Student: The target is the sublancin immunity protein SunI-like PH domain-containing protein from an unclassified Bacillus.

Target sequence: MTVEIMDNEDFIILKWQLSHIEIPKNDILSIKQDDTYAGDPSATVRLGFPYASTDRLLIETRHDKYLVFTNESPKFLRILQTEVK

Starting minibinder: GEYATLRIRLEPHVVSSEEYYKLSFEVGGFPRVSFYPKLEDVPYKELEIEIPAEDAEEFMKELFKLFDEMSDEELEEFIRKLLEAAQ

Folding the sequences together gives this model.
């Protein structure tokens, strides 16, 4: 029951339960940790289960601000930071 | 007594320029849980469920543990039935 992250040539893919979201790599602006338990209220997309997760990652893109609840933030950072413009 | 209201809302939402449904579960004082299913022909709705405030977090944990045991098709059908029962 964790948010999965994958990539292909053009997209970052986030999967969790019924959510399957593709983010164009060229749209990614920044990635940072969010220190709040509930997460940044300005996020337009929320993925993951906050009650069993230690980390909150905020992914800002040209179109949306994604908040990811995860226990695997190093994996997310490793994949996503190569795409930050 | 002390009750919390769990709000379950299905509404339109755009993600990366694509149209989705946003299904959200919210109870005051606790982080909202959201899903973005690709559903068809489902009315937009809101449902409110009263739960004892002291049980709210555990109720949310148990509910989503149940969802994790369902296939995608079973979960979609469950959501459709839950929201069809709402007034």
């Amino acid at each position: 029951m964790t948010v999965e992250i994958m990539d292909n040539e053009d997209f970052i893919i986030l999967k969790w339960q019924l959510s399957h979201i593709e983010i164009p790599k060229n749209d990614i602006l920044s990635i940072k940790q969010d220190d709040t338990y509930a997460g940044d209220p300005s996020a337009t997309v929320r993925l993951g289960f906050p009650y069993a997760s230690t980390d909150r990652l905020l992914i800002e893109t040209r179109h949306d601000k994604y908040l990811v609840f995860t226990n695997e933030s190093p994996k997310f950072l490793r994949i996503l930071q190569t795409e930050v413009k | 007594g002390e009750y919390a209201t769990l709000r379950i809302r299905l509404e339109p939402h755009v993600v990366s320029s694509e149209e989705y449904y946003k299904l959200s579960f919210e109870v005051g004082g606790f982080p909202r849980v959201s899903f973005y299913p690709k559903l068809e022909d489902v009315p937009y709705k809101e449902l409110e469920i009263e739960i004892p405030a002291e049980d709210a977090e555990e109720f949310m944990k148990e509910l989503f543990k149940l969802f994790d045991e369902m296939s995608d098709e079973e979960l979609e059908e469950f959501i459709r039935k839950l929201l069809e029962a709402a007034q």

Tutor: All structures here, and all verdicts on whether a change helps binding, are computed rather than measured.

Student: Would S16Y+Y36S strengthen the binder's grip on the target?

Tutor: No, the predicted grip is far weaker, and no reliable bound structure emerges. Both binder residues sit in loops. Ser16 hydrogen-bonds to the target's Asp64 and Tyr66, while Tyr36 lies against its Ser19, Ile21, Val45 and Leu47 and hydrogen-bonds to Ser19 and the Arg46 backbone. Either change could be responsible.

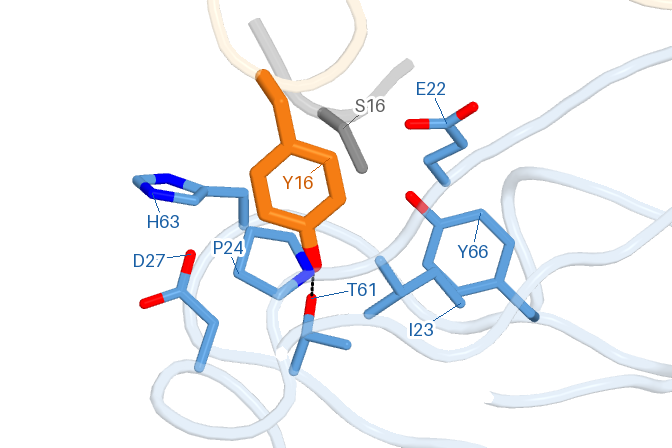
S16Y near target Glu22, Pro24 and Tyr66, with the old side chain gray, the new one orange and target residues blue. Throughout, dashed lines are the polar contacts of just the one model drawn; the discussion ignores those that don't recur across predictions.

Student: Is Y36T alone an upgrade or a downgrade?

Tutor: A large predicted downgrade, again without a trustworthy complex. Threonine keeps a hydroxyl but is probably too short to cover the hydrophobic patch beneath the ring.

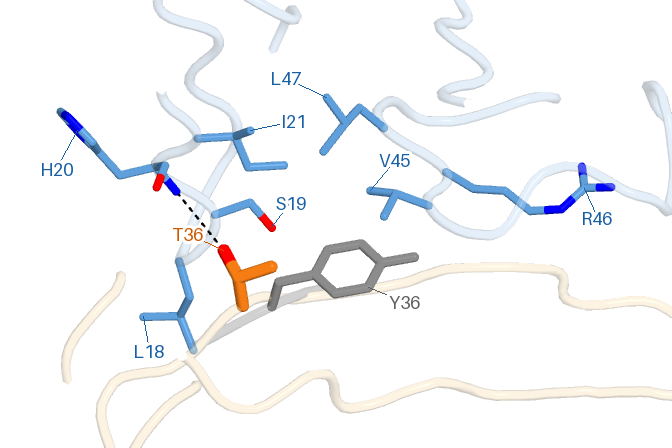
Y36T beside target Ser19, Ile21, Val45 and Leu47.

Student: Say whether S34K+Y36R raises binding.

Tutor: It doesn't; predicted binding drops sharply, and the binder's placement is uncertain. Its Ser34, in the third strand, only grazes the target's Trp16 and Arg46. Positive charges may sit badly near Arg46 and the hydrophobic patch, though their effects can't be separated.

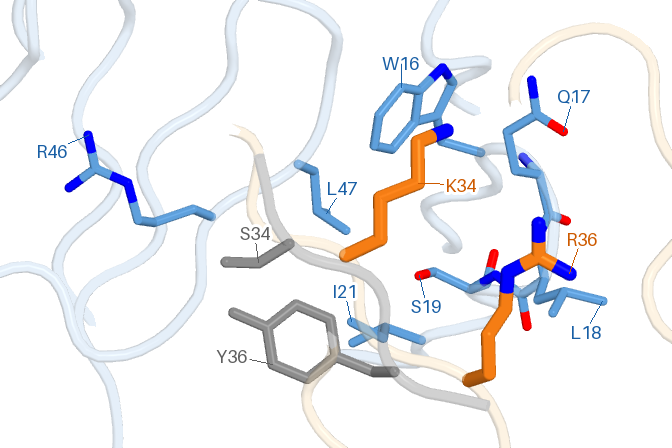
S34K+Y36R laid onto the earlier pose, near target Trp16, Ser19 and Arg46.

Student: Pick the word for E76L's binding: stronger or weaker?

Tutor: Much stronger, by prediction, so it becomes the incumbent. In the binder's second helix, Glu76 makes no lasting target contact, whereas leucine meets the target's Leu18. The binder's Phe35 now reaches Leu18 too. Replacing a charge with a hydrocarbon plausibly helps bury that loop residue.

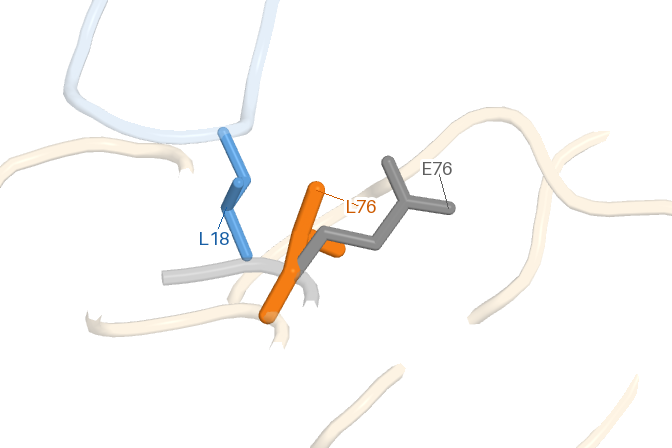
E76L beside target Leu18.

Student: Does Y36F+E57D tend to improve or spoil binding?

Tutor: It is predicted to spoil it badly. Phenylalanine keeps the ring contacts but loses the hydrogen bond to the target's Arg46 backbone. In the binder's first helix, Glu57 touches and hydrogen-bonds to target Tyr51, which the shorter aspartate hardly reaches. Either loss could matter.

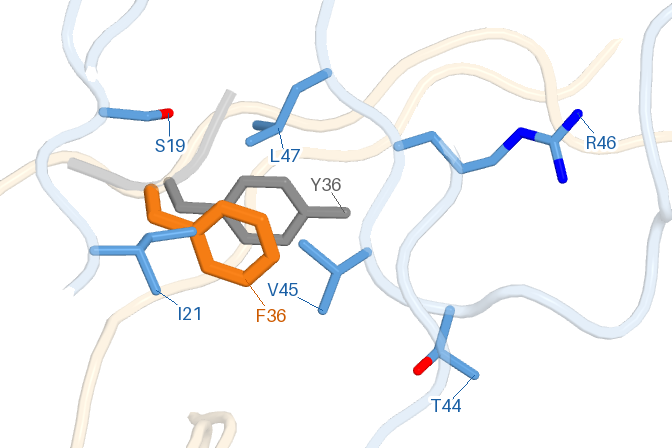
Y36F among target Ile21, Val45, Arg46 and Leu47.

Student: Suppose L75I were introduced. What would happen?

Tutor: Probably little change in predicted binding, so Leu75 stays. Both side chains reach target Leu18 from the second helix, suggesting that either hydrophobic shape serves.

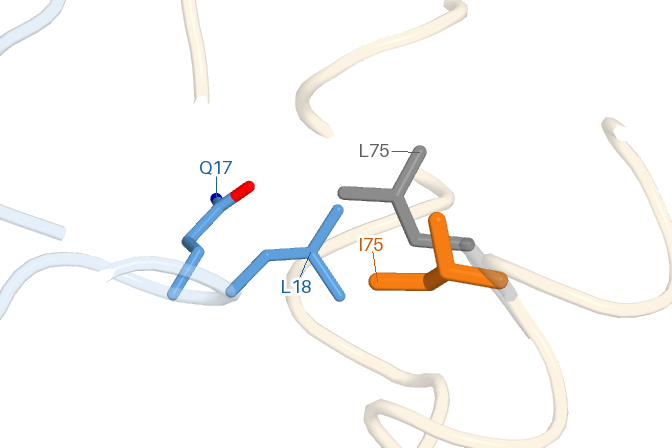
L75I near target Gln17 and Leu18.

Student: Would Y36K strengthen the grip?

Tutor: No, it greatly weakens the modelled grip, leaving no dependable docked arrangement. Lysine has length, but it brings a charge and lacks the flat ring that seems to suit the target's Ile21, Val45 and Leu47.

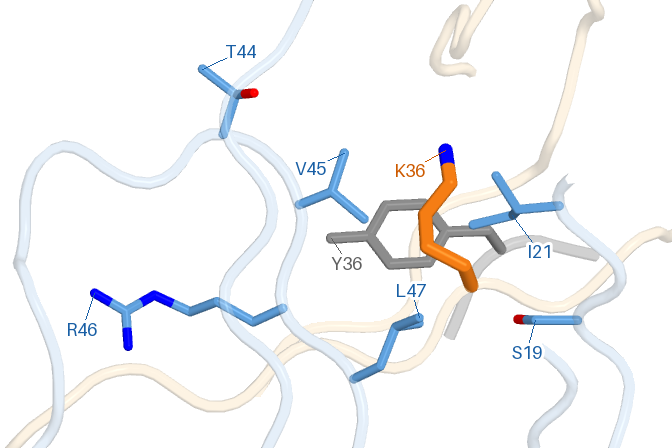
Y36K facing target Ile21, Val45, Arg46 and Leu47.

Student: Is V15I an upgrade or a downgrade?

Tutor: A predicted upgrade, and the new incumbent. This first-strand residue nestles against the target's Ile21, Val45 and Tyr66 before and after. Isoleucine keeps valine's strand-friendly branching and adds a carbon, probably filling the space better.

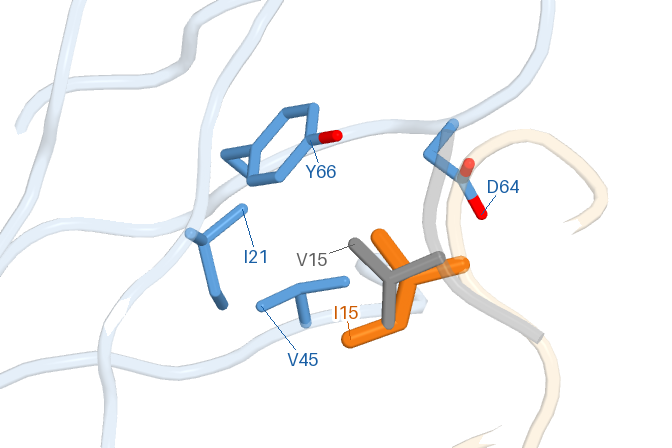
V15I against target Ile21, Val45 and Tyr66.

Student: Say whether D68E raises binding.

Tutor: It doesn't; computed binding is flat, and the incumbent stands. Asp68, in the binder's first helix, hydrogen-bonds to the target's Met1 backbone and Gln17. Glutamate only brushes them, so those bonds appear dispensable.

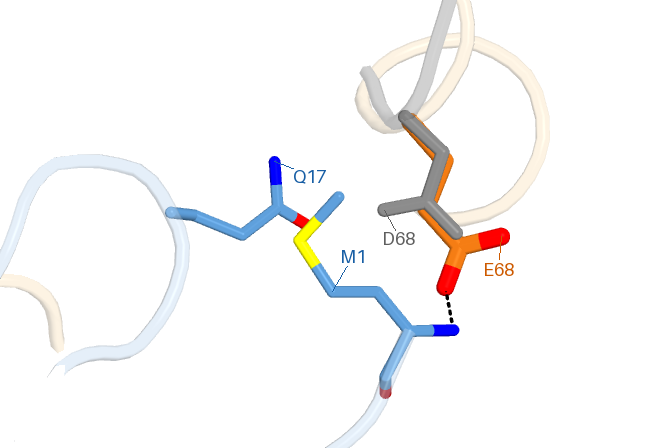
D68E near target Met1 and Gln17.

Student: And S34W: stronger or weaker?

Tutor: Weaker, in the prediction. Serine scarcely meets the target, while tryptophan rests against its Thr44, Val45 and Arg46. The added contact doesn't explain the decline, though such a bulky ring may be awkward to accommodate.

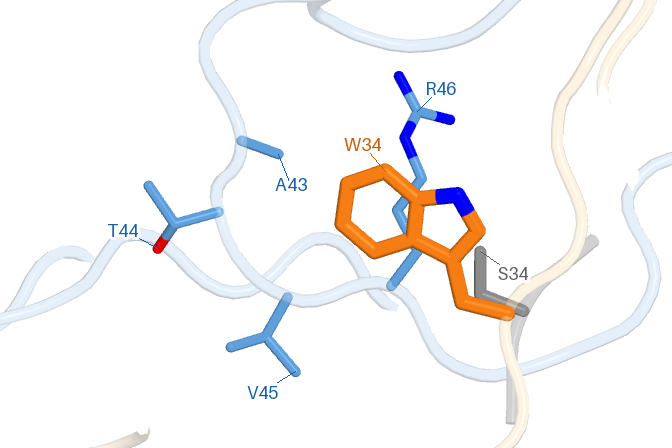
S34W beside target Thr44, Val45 and Arg46.

Student: Does R32I+F35A tend to improve or spoil binding?

Tutor: The expectation is that it spoils it severely. Isoleucine removes a binder loop charge close to target Arg46, but also most of the contact there. In the third strand, alanine gives up Phe35's hold on the target's Trp16, Gln17 and Leu18. Losing that ring is a plausible cause, but neither change is isolated.

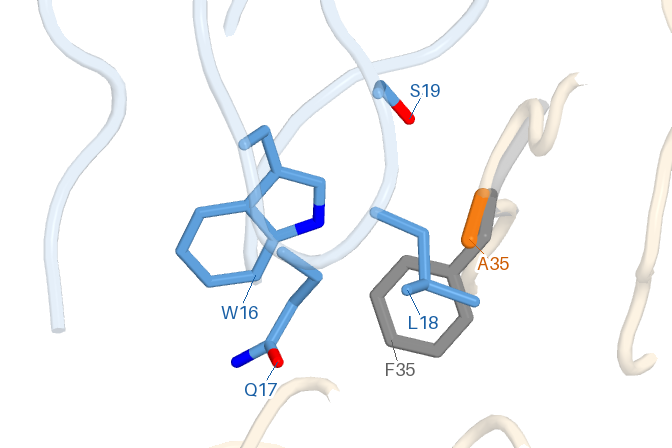
F35A near target Trp16, Gln17 and Leu18.

Student: Suppose F35Y were introduced instead?

Tutor: Predicted binding would hardly move, so Phe35 stays. Tyrosine preserves the ring's contacts and adds a hydrogen bond to target Gln17. That bond may only repay the cost of taking the hydroxyl out of water.

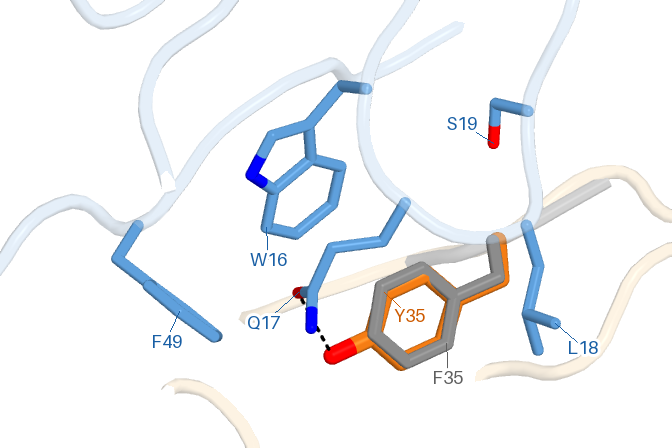
F35Y among target Trp16, Gln17, Leu18 and Phe49.

Student: Would F30L+D68E strengthen the grip?

Tutor: Yes, it strengthens predicted binding, and both changes enter the incumbent. The binder's loop position 30 only skims the target with either residue. Glu68 trades aspartate's bonds to target Met1 and Gln17 for contact with Phe49, and the binder's Glu57 gains a hydrogen bond to target Tyr51. Since D68E alone is neutral, the gain presumably needs F30L, by itself or in combination.

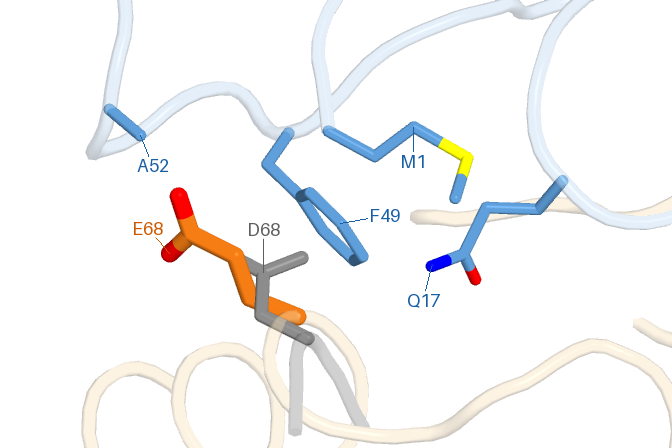
D68E near target Met1, Gln17 and Phe49, with the old binder laid onto the new pose.

Student: Is P37W+F67Y an upgrade or a downgrade?

Tutor: A steep predicted downgrade. Tryptophan still touches target Leu18, as proline does, but may unsettle the loop holding the binder's Tyr36. In the first helix, tyrosine loses Phe67's contact with target Phe49. The blame could lie with either.

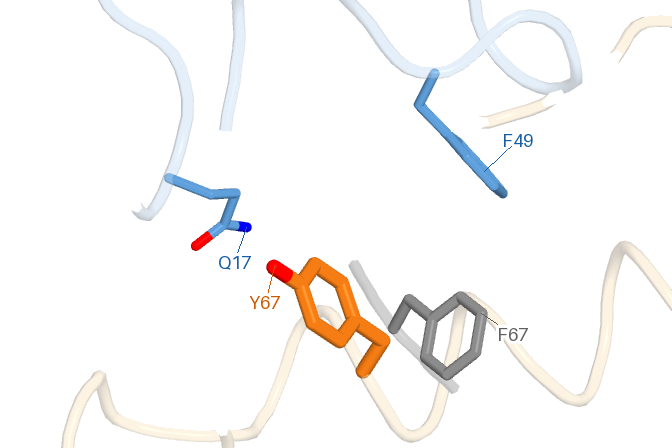
F67Y near target Gln17 and Phe49.

Student: Say whether P31F raises binding.

Tutor: It doesn't; it lowers predicted binding. The binder's loop proline tucks among the target's Tyr37, Ala38, Pro50 and Tyr51. Phenylalanine makes only glancing contact, and the binder's Glu57 loses its hydrogen bonds to both tyrosines. This niche seems to prefer a compact, rigid ring.

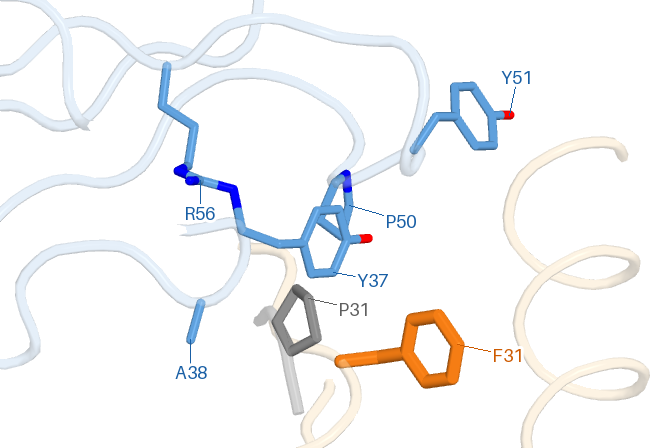
P31F near target Tyr37, Ala38, Pro50 and Tyr51.

Student: Pick the word for Y20F: stronger or weaker?

Tutor: Neither; about equal by prediction, so Tyr20 stays. This second-strand ring still touches target Ile21, and the lost hydrogen bond to the target's His20 backbone apparently matters little.

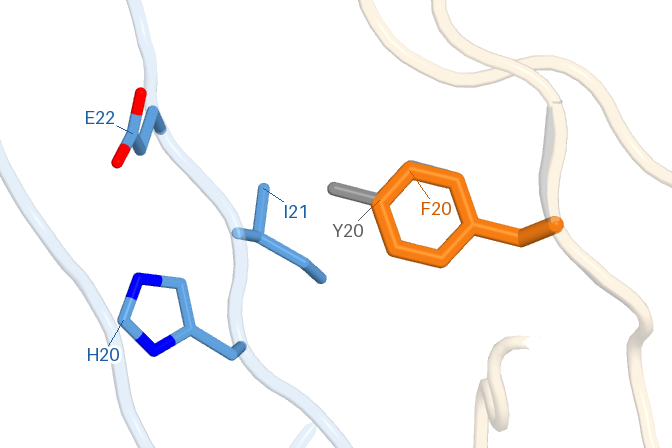
Y20F beside target His20 and Ile21.

Student: Which design is best overall, and what does this target want?

Tutor: The best carries E76L, V15I and F30L+D68E. It is predicted to bind far better than the start, with a confidently modelled interface.

Final sequence: GEYATLRIRLEPHVISSEEYYKLSFEVGGLPRVSFYPKLEDVPYKELEIEIPAEDAEEFMKELFKLFEEMSDEELLEFIRKLLEAAQ

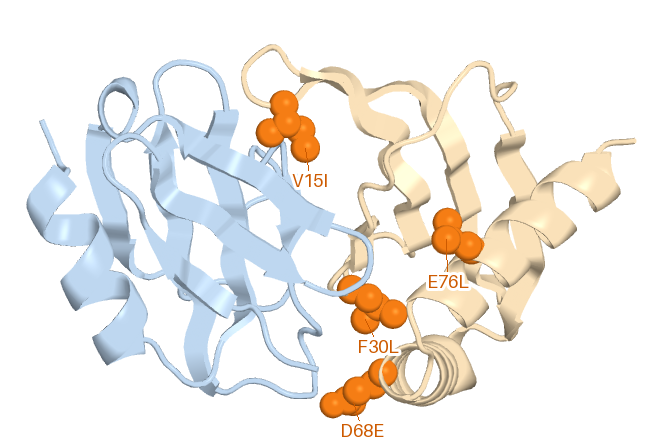
The final complex, with the target pale blue, the binder pale orange and side chains that differ from the start as orange spheres.

Tutor: The predictions favor well-fitted hydrophobic side chains. On the binder, that means leucine at 76 and leucine or isoleucine at 75 around target Leu18, and isoleucine at 15 against target Ile21, Val45 and Tyr66. They favor tyrosine at 36, where every variant that replaces it fares much worse, and proline at 31 beside target Tyr37 and Tyr51. Position 35 accepts either phenylalanine or tyrosine, as does 20.

Less certainly, since the evidence comes from paired changes, they favor Glu57 reaching target Tyr51, Phe67 against target Phe49, and Leu30 together with Glu68. They argue against small or positively charged residues at 36, against bulky aromatics at 31 or 34, and against assuming that an extra hydrogen bond or contact will improve binding.